A minibinder for a Rhizobium ProQ/FinO domain

An arginine on one of the target's helices lies against both an aspartate and two hydrophobic side chains of the starting binder. The target is a ProQ/FinO domain-containing protein from Rhizobium sp. MHM7A, and the binder is a helical protein of 82 residues. All structures and binding outcomes here are computed predictions, not measurements.

Target sequence: MRRSSLAWRRRMAKRLGQQDREAVLDFHKLLAKNHPQTFSDPASPVARLAPLKVGIHRDLCEKYPDVSKKTIRNFVNGYVYHPAYLRLTAVAQTNRIDLEGQVSGVVTEEQAQHSLALMEKHAAERKARQQSKSA

Starting binder: SAEEELKRKLYDFLTGRLSAADLAEYVLGLLRASIDPEEMKEDIDDALMAVVKKNPKELKPEAIRAAIALIDDAYEEYLRSQ

Modelled complex:
């Protein structure tokens, strides 16, 4: 196998156990239902709507006190490190949105450069795997 | 090269010299001709970000977001047509 998206999916599987993955998916479905202007549907091809408000994990904890903080943390980490999300944060001045879909802050130049560097690293890794596959 | 042509099409869209419809048809064409459409989608995404990184002050955020959305929409259309 040498598909980059499958390698990403395997890294996610390695990071979380089966039970934790199920809890994150259930929470993601709930968020897409309750906040469709903010969170993409997990069943769709991997799309992200906009960068999220800085500190949105705290807002989630406050709004969903019955969801474990572990699940919320795991969700936020998986969501914001997904390649589709990193592409959105690679553009400085892009608006961030809160749980109600309202603008709350922007992507700074420093944040955009960080995302671009991560994506460049991942693109180089993909290219190396593709060349090794075709050799 | 094919990568250079792709980056030129992306740049032309981002600067208003290529229409959304023309870019969408070009992207769909690449996906349909590919042996591995998932890998082709990732190649297209990587090419876009390389163009963005190379031209940080020239490109408007709205145009970049439009390109991201257009490529994603084309990929979803490709998948539905399979």
């Amino acid at each position: 196998m040498r598909r980059s998206s499958l390698a990403w999916r395997r890294r996610m599987a390695k990071r979380l156990g089966q039970q934790d993955r199920e809890a994150v998916l259930d929470f993601h479905k709930l968020l897409a239902k309750n906040h469709p202007q903010t969170f993409s549907d997990p069943a769709s091809p991997v799309a992200r709507l906009a960068p999220l408000k800085v500190g949105i994990h705290r807002d989630l904890c406050e709004k969903y006190p019955d969801v474990s903080k572990k699940t919320i943390r795991n969700f936020v980490n998986g969501y914001v490190y997904h390649p589709a999300y990193l592409r959105l944060t690679a553009v400085a001045q892009t608006n961030r949105i809160d749980l109600e879909g309202q603008v709350s802050g922007v992507v700074t130049e420093e944040q955009a450069q960080h995302s671009l560097a991560l994506m460049e690293k991942h693109a180089a890794e993909r290219k190396a795997r593709q060349q090794s596959k075709s050799a | 090269s094919a990568e250079e042509e792709l980056k030129r099409k992306l740049y032309d869209f981002l600067t208003g010299r290529l229409s959304a419809a023309d870019l969408a048809e070009y992207v769909l064409g690449l996906l349909r001709a590919s042996i591995d459409p998932e890998e082709m989608k990732e190649d297209i995404d990587d090419a876009l970000m390389a163009v963005v990184k190379k031209n940080p002050k020239e490109l408007k955020p709205e145009a970049i977001r439009a390109a991201i959305a257009l490529i994603d929409d084309a990929y979803e259309e490709y998948l539905r047509s399979q």

The binder meets the target through its helices 3 and 4. Each round edits the baseline, the best design so far, and edited positions always belong to the binder.

Round 1. Predicted binding deteriorates sharply after changing glutamate 39 to tryptophan and glutamate 42 to glutamine. Both helix 3 glutamates form salt bridges with the target's Arg126, and Glu39 also hydrogen-bonds to its Gln130. The variant has no reliable placement, plausibly because two countercharges are gone.

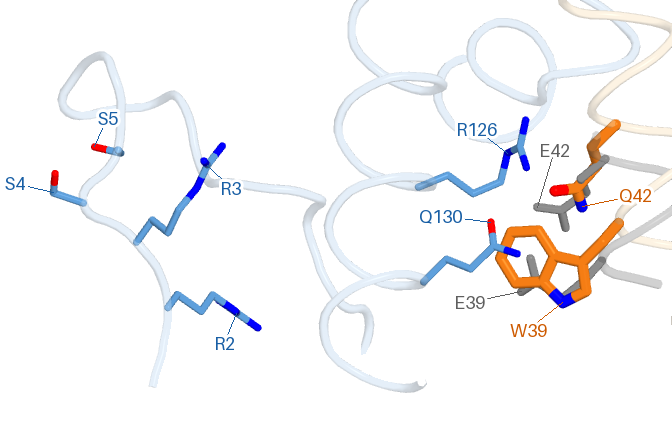
Glutamate 39 to tryptophan and glutamate 42 to glutamine near the target's Arg126 and Gln130, with old side chains gray, new ones orange and target residues blue. Here and below, any dashes link polar atoms that lie close in one sampled model; the text follows the consensus of the predictions, so the two can differ.

Round 2. The mutant with lysine 53 to glutamate and arginine 65 to asparagine should bind far less avidly than the baseline. Lys53 pairs with the target's Glu120, while Arg65, on helix 4, hydrogen-bonds to its Thr94. No trustworthy complex emerges; charge repulsion and shortened reach may both contribute.

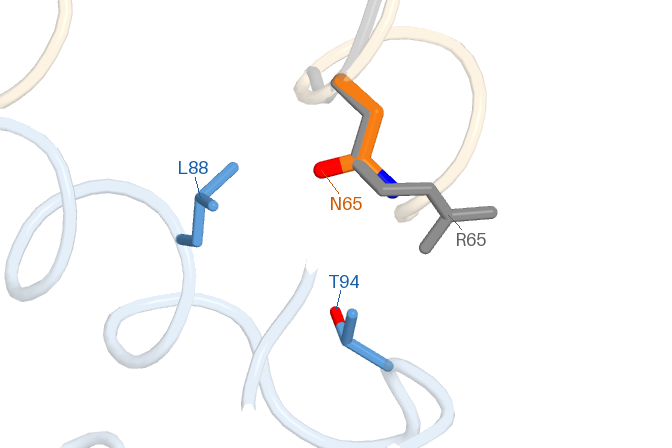
Arginine 65 to asparagine, overlaid on the baseline pose near the target's Leu88 and Thr94.

Round 3. Here changing glutamate 38 and aspartate 43 to histidine lowers predicted binding. These helix 3 acids bridge to the target's Arg9 and Arg126, respectively. The histidines, probably mostly neutral, keep neither link, and the binder's Glu39 also loses its bridge to Arg126.

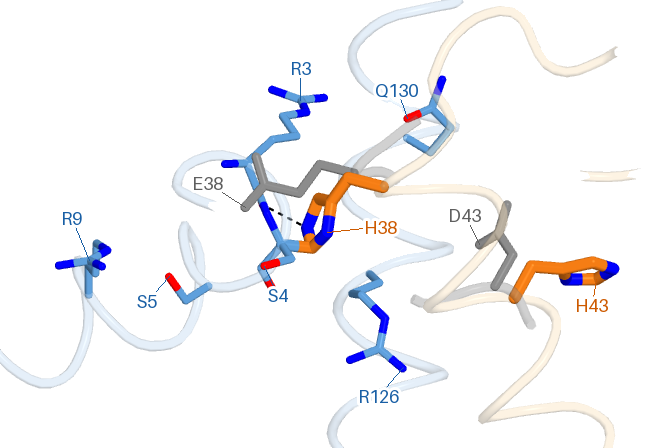
Glutamate 38 and aspartate 43 to histidine, with the target's Arg9 and Arg126.

Round 4. With alanine 33 to glycine and isoleucine 64 to lysine, modelled binding strength seems higher than the baseline's. Position 33, on helix 2, makes no lasting target contact either way. On helix 4, Lys64 rests against the target's Val91 as isoleucine did, while the binder's Lys53 gains contact with the target's Leu116. Neither edit can be credited alone, and both enter the baseline.

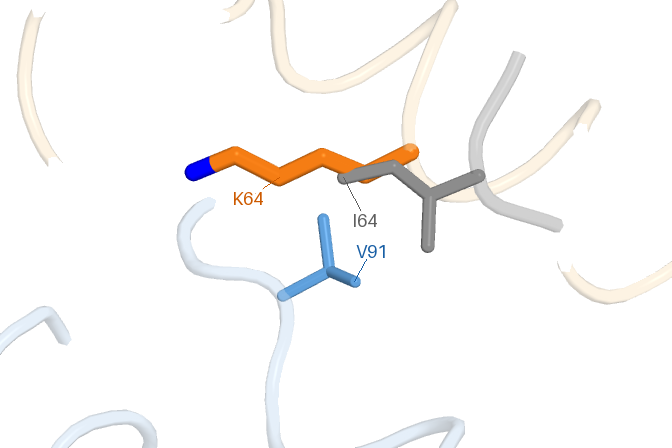
Isoleucine 64 to lysine beside the target's Val91.

Round 5. Predicted binding deteriorates after changing arginine 65 to leucine. Leucine still lies against the target's Val91 and Thr94 but cannot hydrogen-bond to Thr94. New contacts near the target's amino terminus apparently do not compensate, suggesting that arginine's polar tip matters.

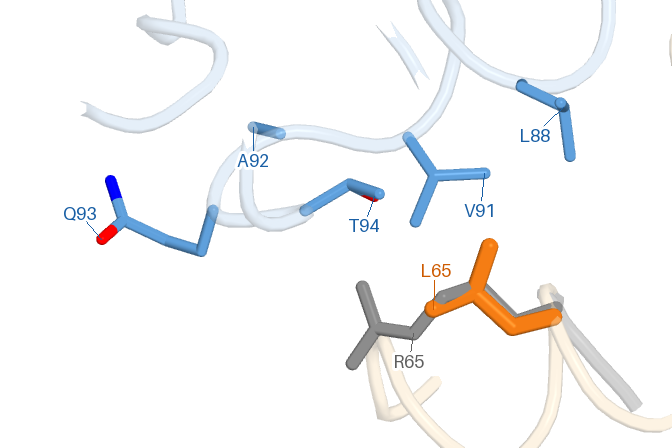
Arginine 65 to leucine near the target's Val91 and Thr94.

Round 6. The isoleucine 68 to valine mutant should bind much less avidly than the baseline. Ile68, on helix 4, presses against the target's Arg87. With one carbon fewer, the binder finds no dependable pose, which implies a close fit here.

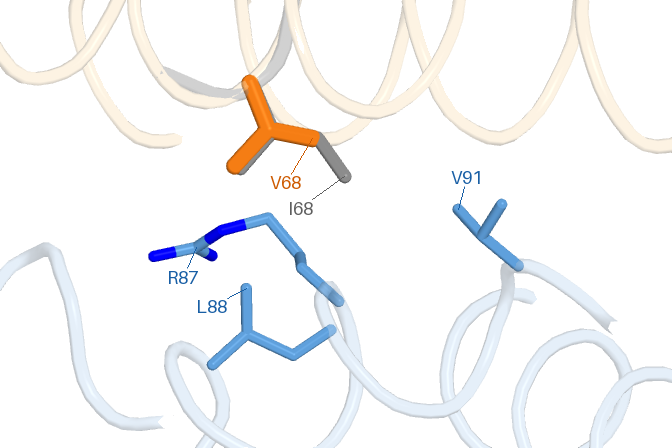
Isoleucine 68 to valine, overlaid on the baseline pose near the target's Arg87, Leu88 and Val91.

Round 7. Here aspartate 72 to glutamate greatly lowers predicted binding. Asp72, on helix 4, only grazes the target's Ala47, yet the longer acid leaves the binder's placement uncertain. The contacts do not explain so large an effect.

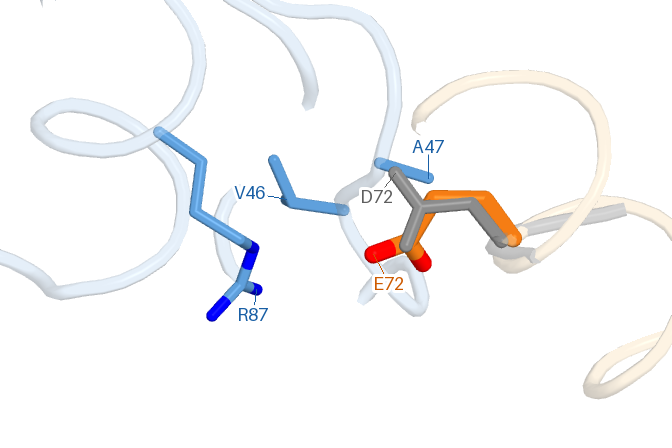
Aspartate 72 to glutamate, overlaid on the baseline pose near the target's Val46, Ala47 and Arg87.

Round 8. With aspartate 72 to glutamate and leucine 79 to alanine, computed binding strength seems far below the baseline's. Leu79, further along helix 4, has no persistent target contact at this stage. Again no reliable complex forms, and since Glu72 alone does this, the alanine's effect is unknown.

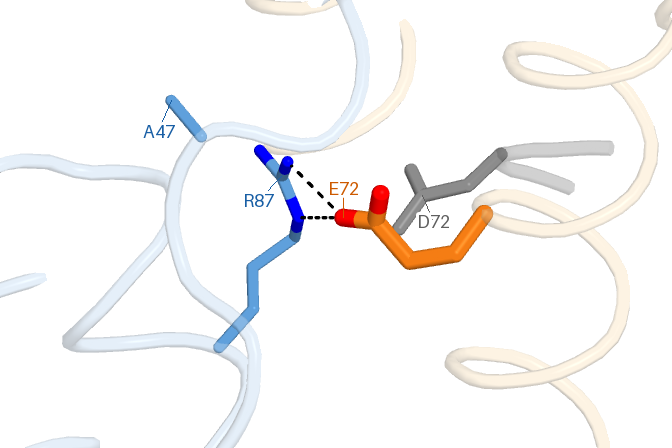
Aspartate 72 to glutamate near the target's Ala47 and Arg87.

Round 9. Predicted binding deteriorates steeply after changing proline 61 to leucine. Pro61, early in helix 4, brushes the target's Val91 and Ala92, whereas the variant cannot be placed with confidence. Proline may matter by constraining the backbone, since its contacts explain little.

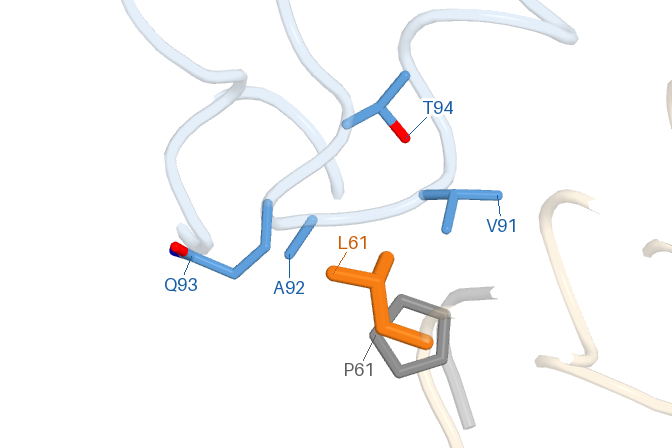
Proline 61 to leucine near the target's Val91 and Ala92.

Round 10. The mutant with aspartate 45 to glycine and glutamate 76 to arginine should bind far less avidly than the baseline. Asp45, on helix 3, bridges to the target's Arg87, and Glu76, on helix 4, to its Arg48. Gly45 hardly reaches Arg87, and Arg76 lies against the target's Pro45. The binder's Glu42 also switches from the target's Arg126 to Arg87, so three original salt bridges are lost, a likely cause of the decline.

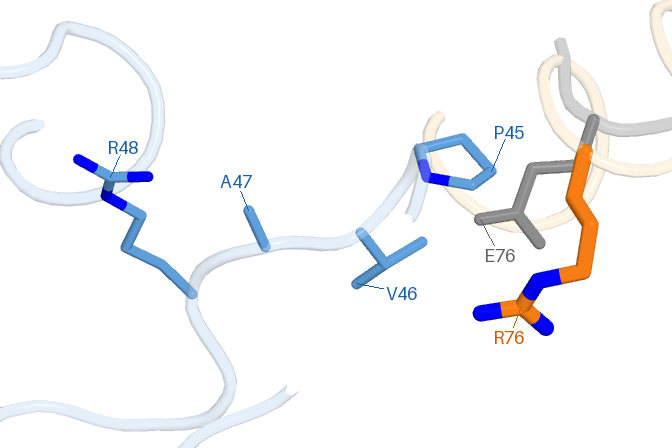
Glutamate 76 to arginine near the target's Pro45 and Arg48.

Round 11. Here methionine 49 to phenylalanine lowers predicted binding. Met49, on helix 3, nestles against the target's Arg87, Leu116 and Met119. The ring keeps these partners and adds Ala90, but the binder's Ile68 and Lys53 lose touch with Arg87 and Leu116, respectively. The added bulk may displace neighboring contacts.

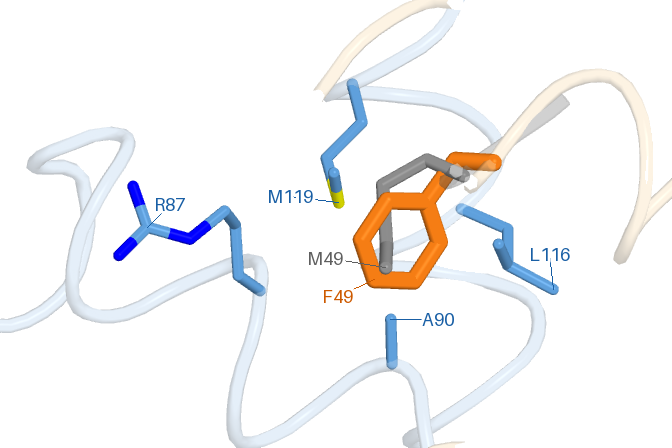
Methionine 49 to phenylalanine among the target's Arg87, Ala90, Leu116 and Met119.

Round 12. With proline 61 to alanine and glutamate 76 to isoleucine, modelled binding strength seems much lower than the baseline's. The edits remove both the proline ring and the acid that pairs with the target's Arg48. No convincing pose remains, and either loss could be responsible.

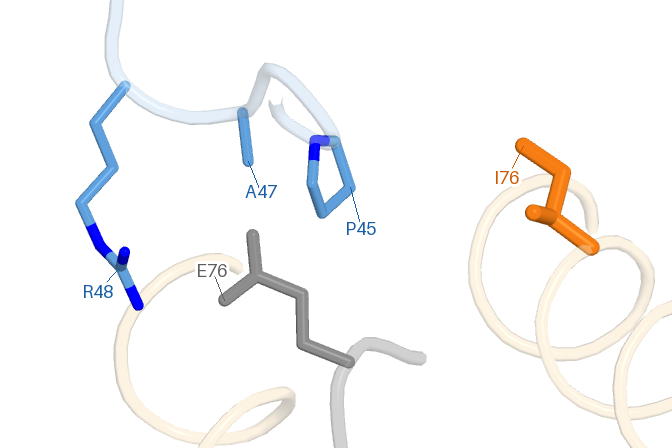
Glutamate 76 to isoleucine, overlaid on the baseline pose near the target's Pro45 and Arg48.

Round 13. Predicted binding deteriorates severely after changing lysine 64 to leucine and isoleucine 68 to asparagine. The original side chains cover the target's Val91 and Arg87, respectively, and the variant has no secure placement. A small polar residue at 68 probably fits poorly, though the edits cannot be separated here.

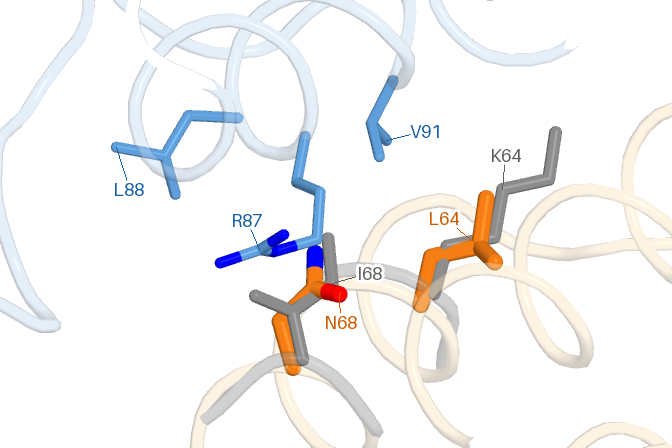
Lysine 64 to leucine and isoleucine 68 to asparagine, overlaid on the baseline pose near the target's Arg87 and Val91.

Round 14. The proline 56 to tyrosine mutant should bind more avidly than the baseline. Pro56, at the end of helix 3, has no stable target contact. Tyrosine lies against the target's Leu116 and Glu109 and hydrogen-bonds to the latter, its ring and hydroxyl apparently suiting this mixed surface. The edit joins the baseline.

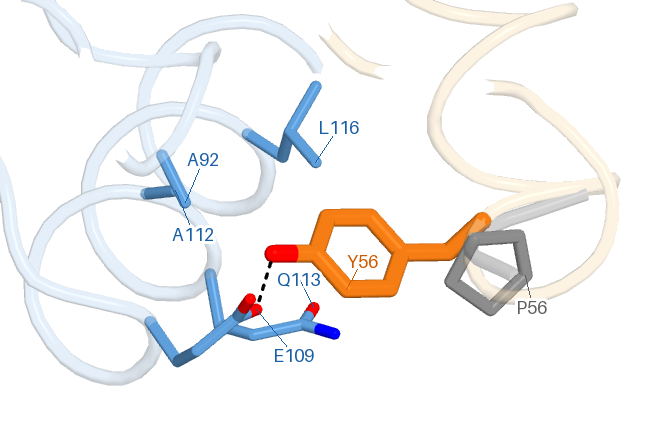
Proline 56 to tyrosine near the target's Glu109 and Leu116.

Round 15. Here lysine 64 to leucine strongly lowers predicted binding. Leucine still touches the target's Val91, but the binder's Arg65 loses its contacts with Val91 and the target's Thr94, hydrogen bond included. Lysine may therefore help to keep its neighbor seated.

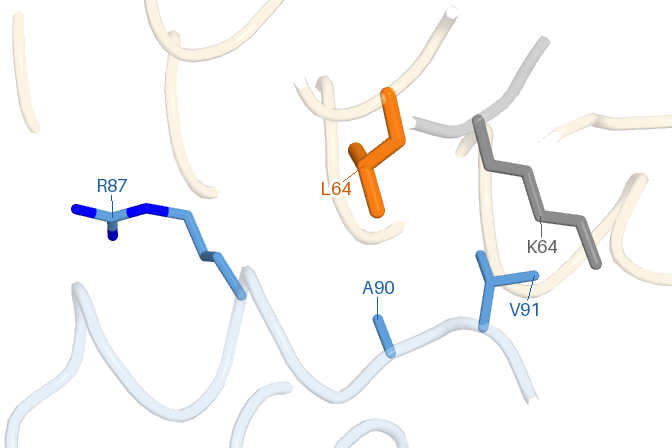
Lysine 64 to leucine near the target's Ala90 and Val91.

Round 16. With methionine 49 to phenylalanine, now alongside Tyr56, computed binding strength seems level with the baseline's. The ring adds the target's Ala90 and Leu116 as partners, and the same Lys53 and Ile68 contacts disappear as in round 11. This time the binder's Asp73 and Glu76 gain salt bridges to the target's Arg48, perhaps offsetting the loss. Methionine stays.

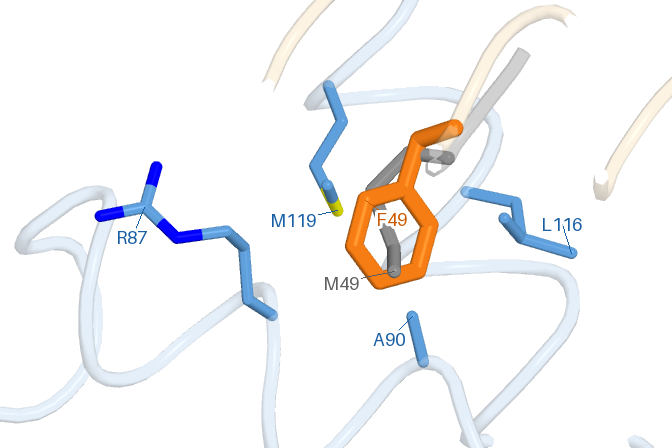
Methionine 49 to phenylalanine with the target's Arg87, Ala90, Leu116 and Met119.

Round 17. Predicted binding deteriorates after changing lysine 41 and glutamate 42 to valine. On helix 3, Val41 no longer sets a positive charge near the target's Arg87 and instead touches its Arg3. Val42 meets the target's Ser4 and Arg126 but cannot form glutamate's salt bridge with Arg126, a loss that may outweigh any relief of repulsion.

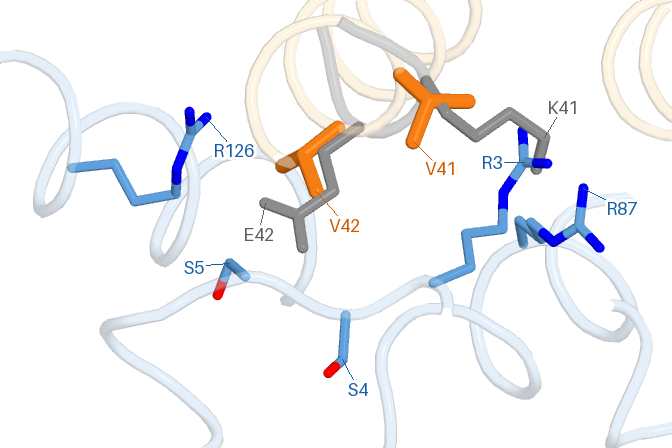
Lysine 41 and glutamate 42 to valine near the target's Arg3, Ser4, Arg87 and Arg126.

The best design is that of round 14, carrying alanine 33 to glycine, isoleucine 64 to lysine and proline 56 to tyrosine. It is predicted to bind far better than the starting binder, with a confidently modelled interface.

Final binder: SAEEELKRKLYDFLTGRLSAADLAEYVLGLLRGSIDPEEMKEDIDDALMAVVKKNYKELKPEAKRAAIALIDDAYEEYLRSQ

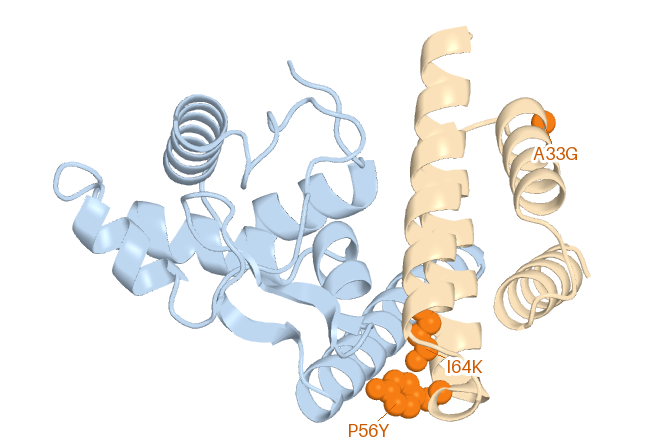
The final complex, with the target pale blue, the binder pale orange and the side chains that differ from the start as orange spheres.

Against this target, the predictions favor acids at binder positions 39, 42, 43 and 46 around the target's Arg126, with Asp45, Met49 and Ile68 against its Arg87. They favor Lys53 opposite the target's Glu120, Tyr56 across its Glu109 and Leu116, and the long, basic Lys64 and Arg65 over its Val91, with the arginine hydrogen-bonding to Thr94. The binder's Asp72, Tyr75, Glu76 and Leu79 complete the interface on the target's Pro45 and Val46 loop. The changes to avoid are neutralizing the helix 3 acids, shortening Ile68, lengthening Asp72, replacing Pro61 and placing leucine at 64 or 65. Phenylalanine at 49 reaches more of the target but brings no predicted gain.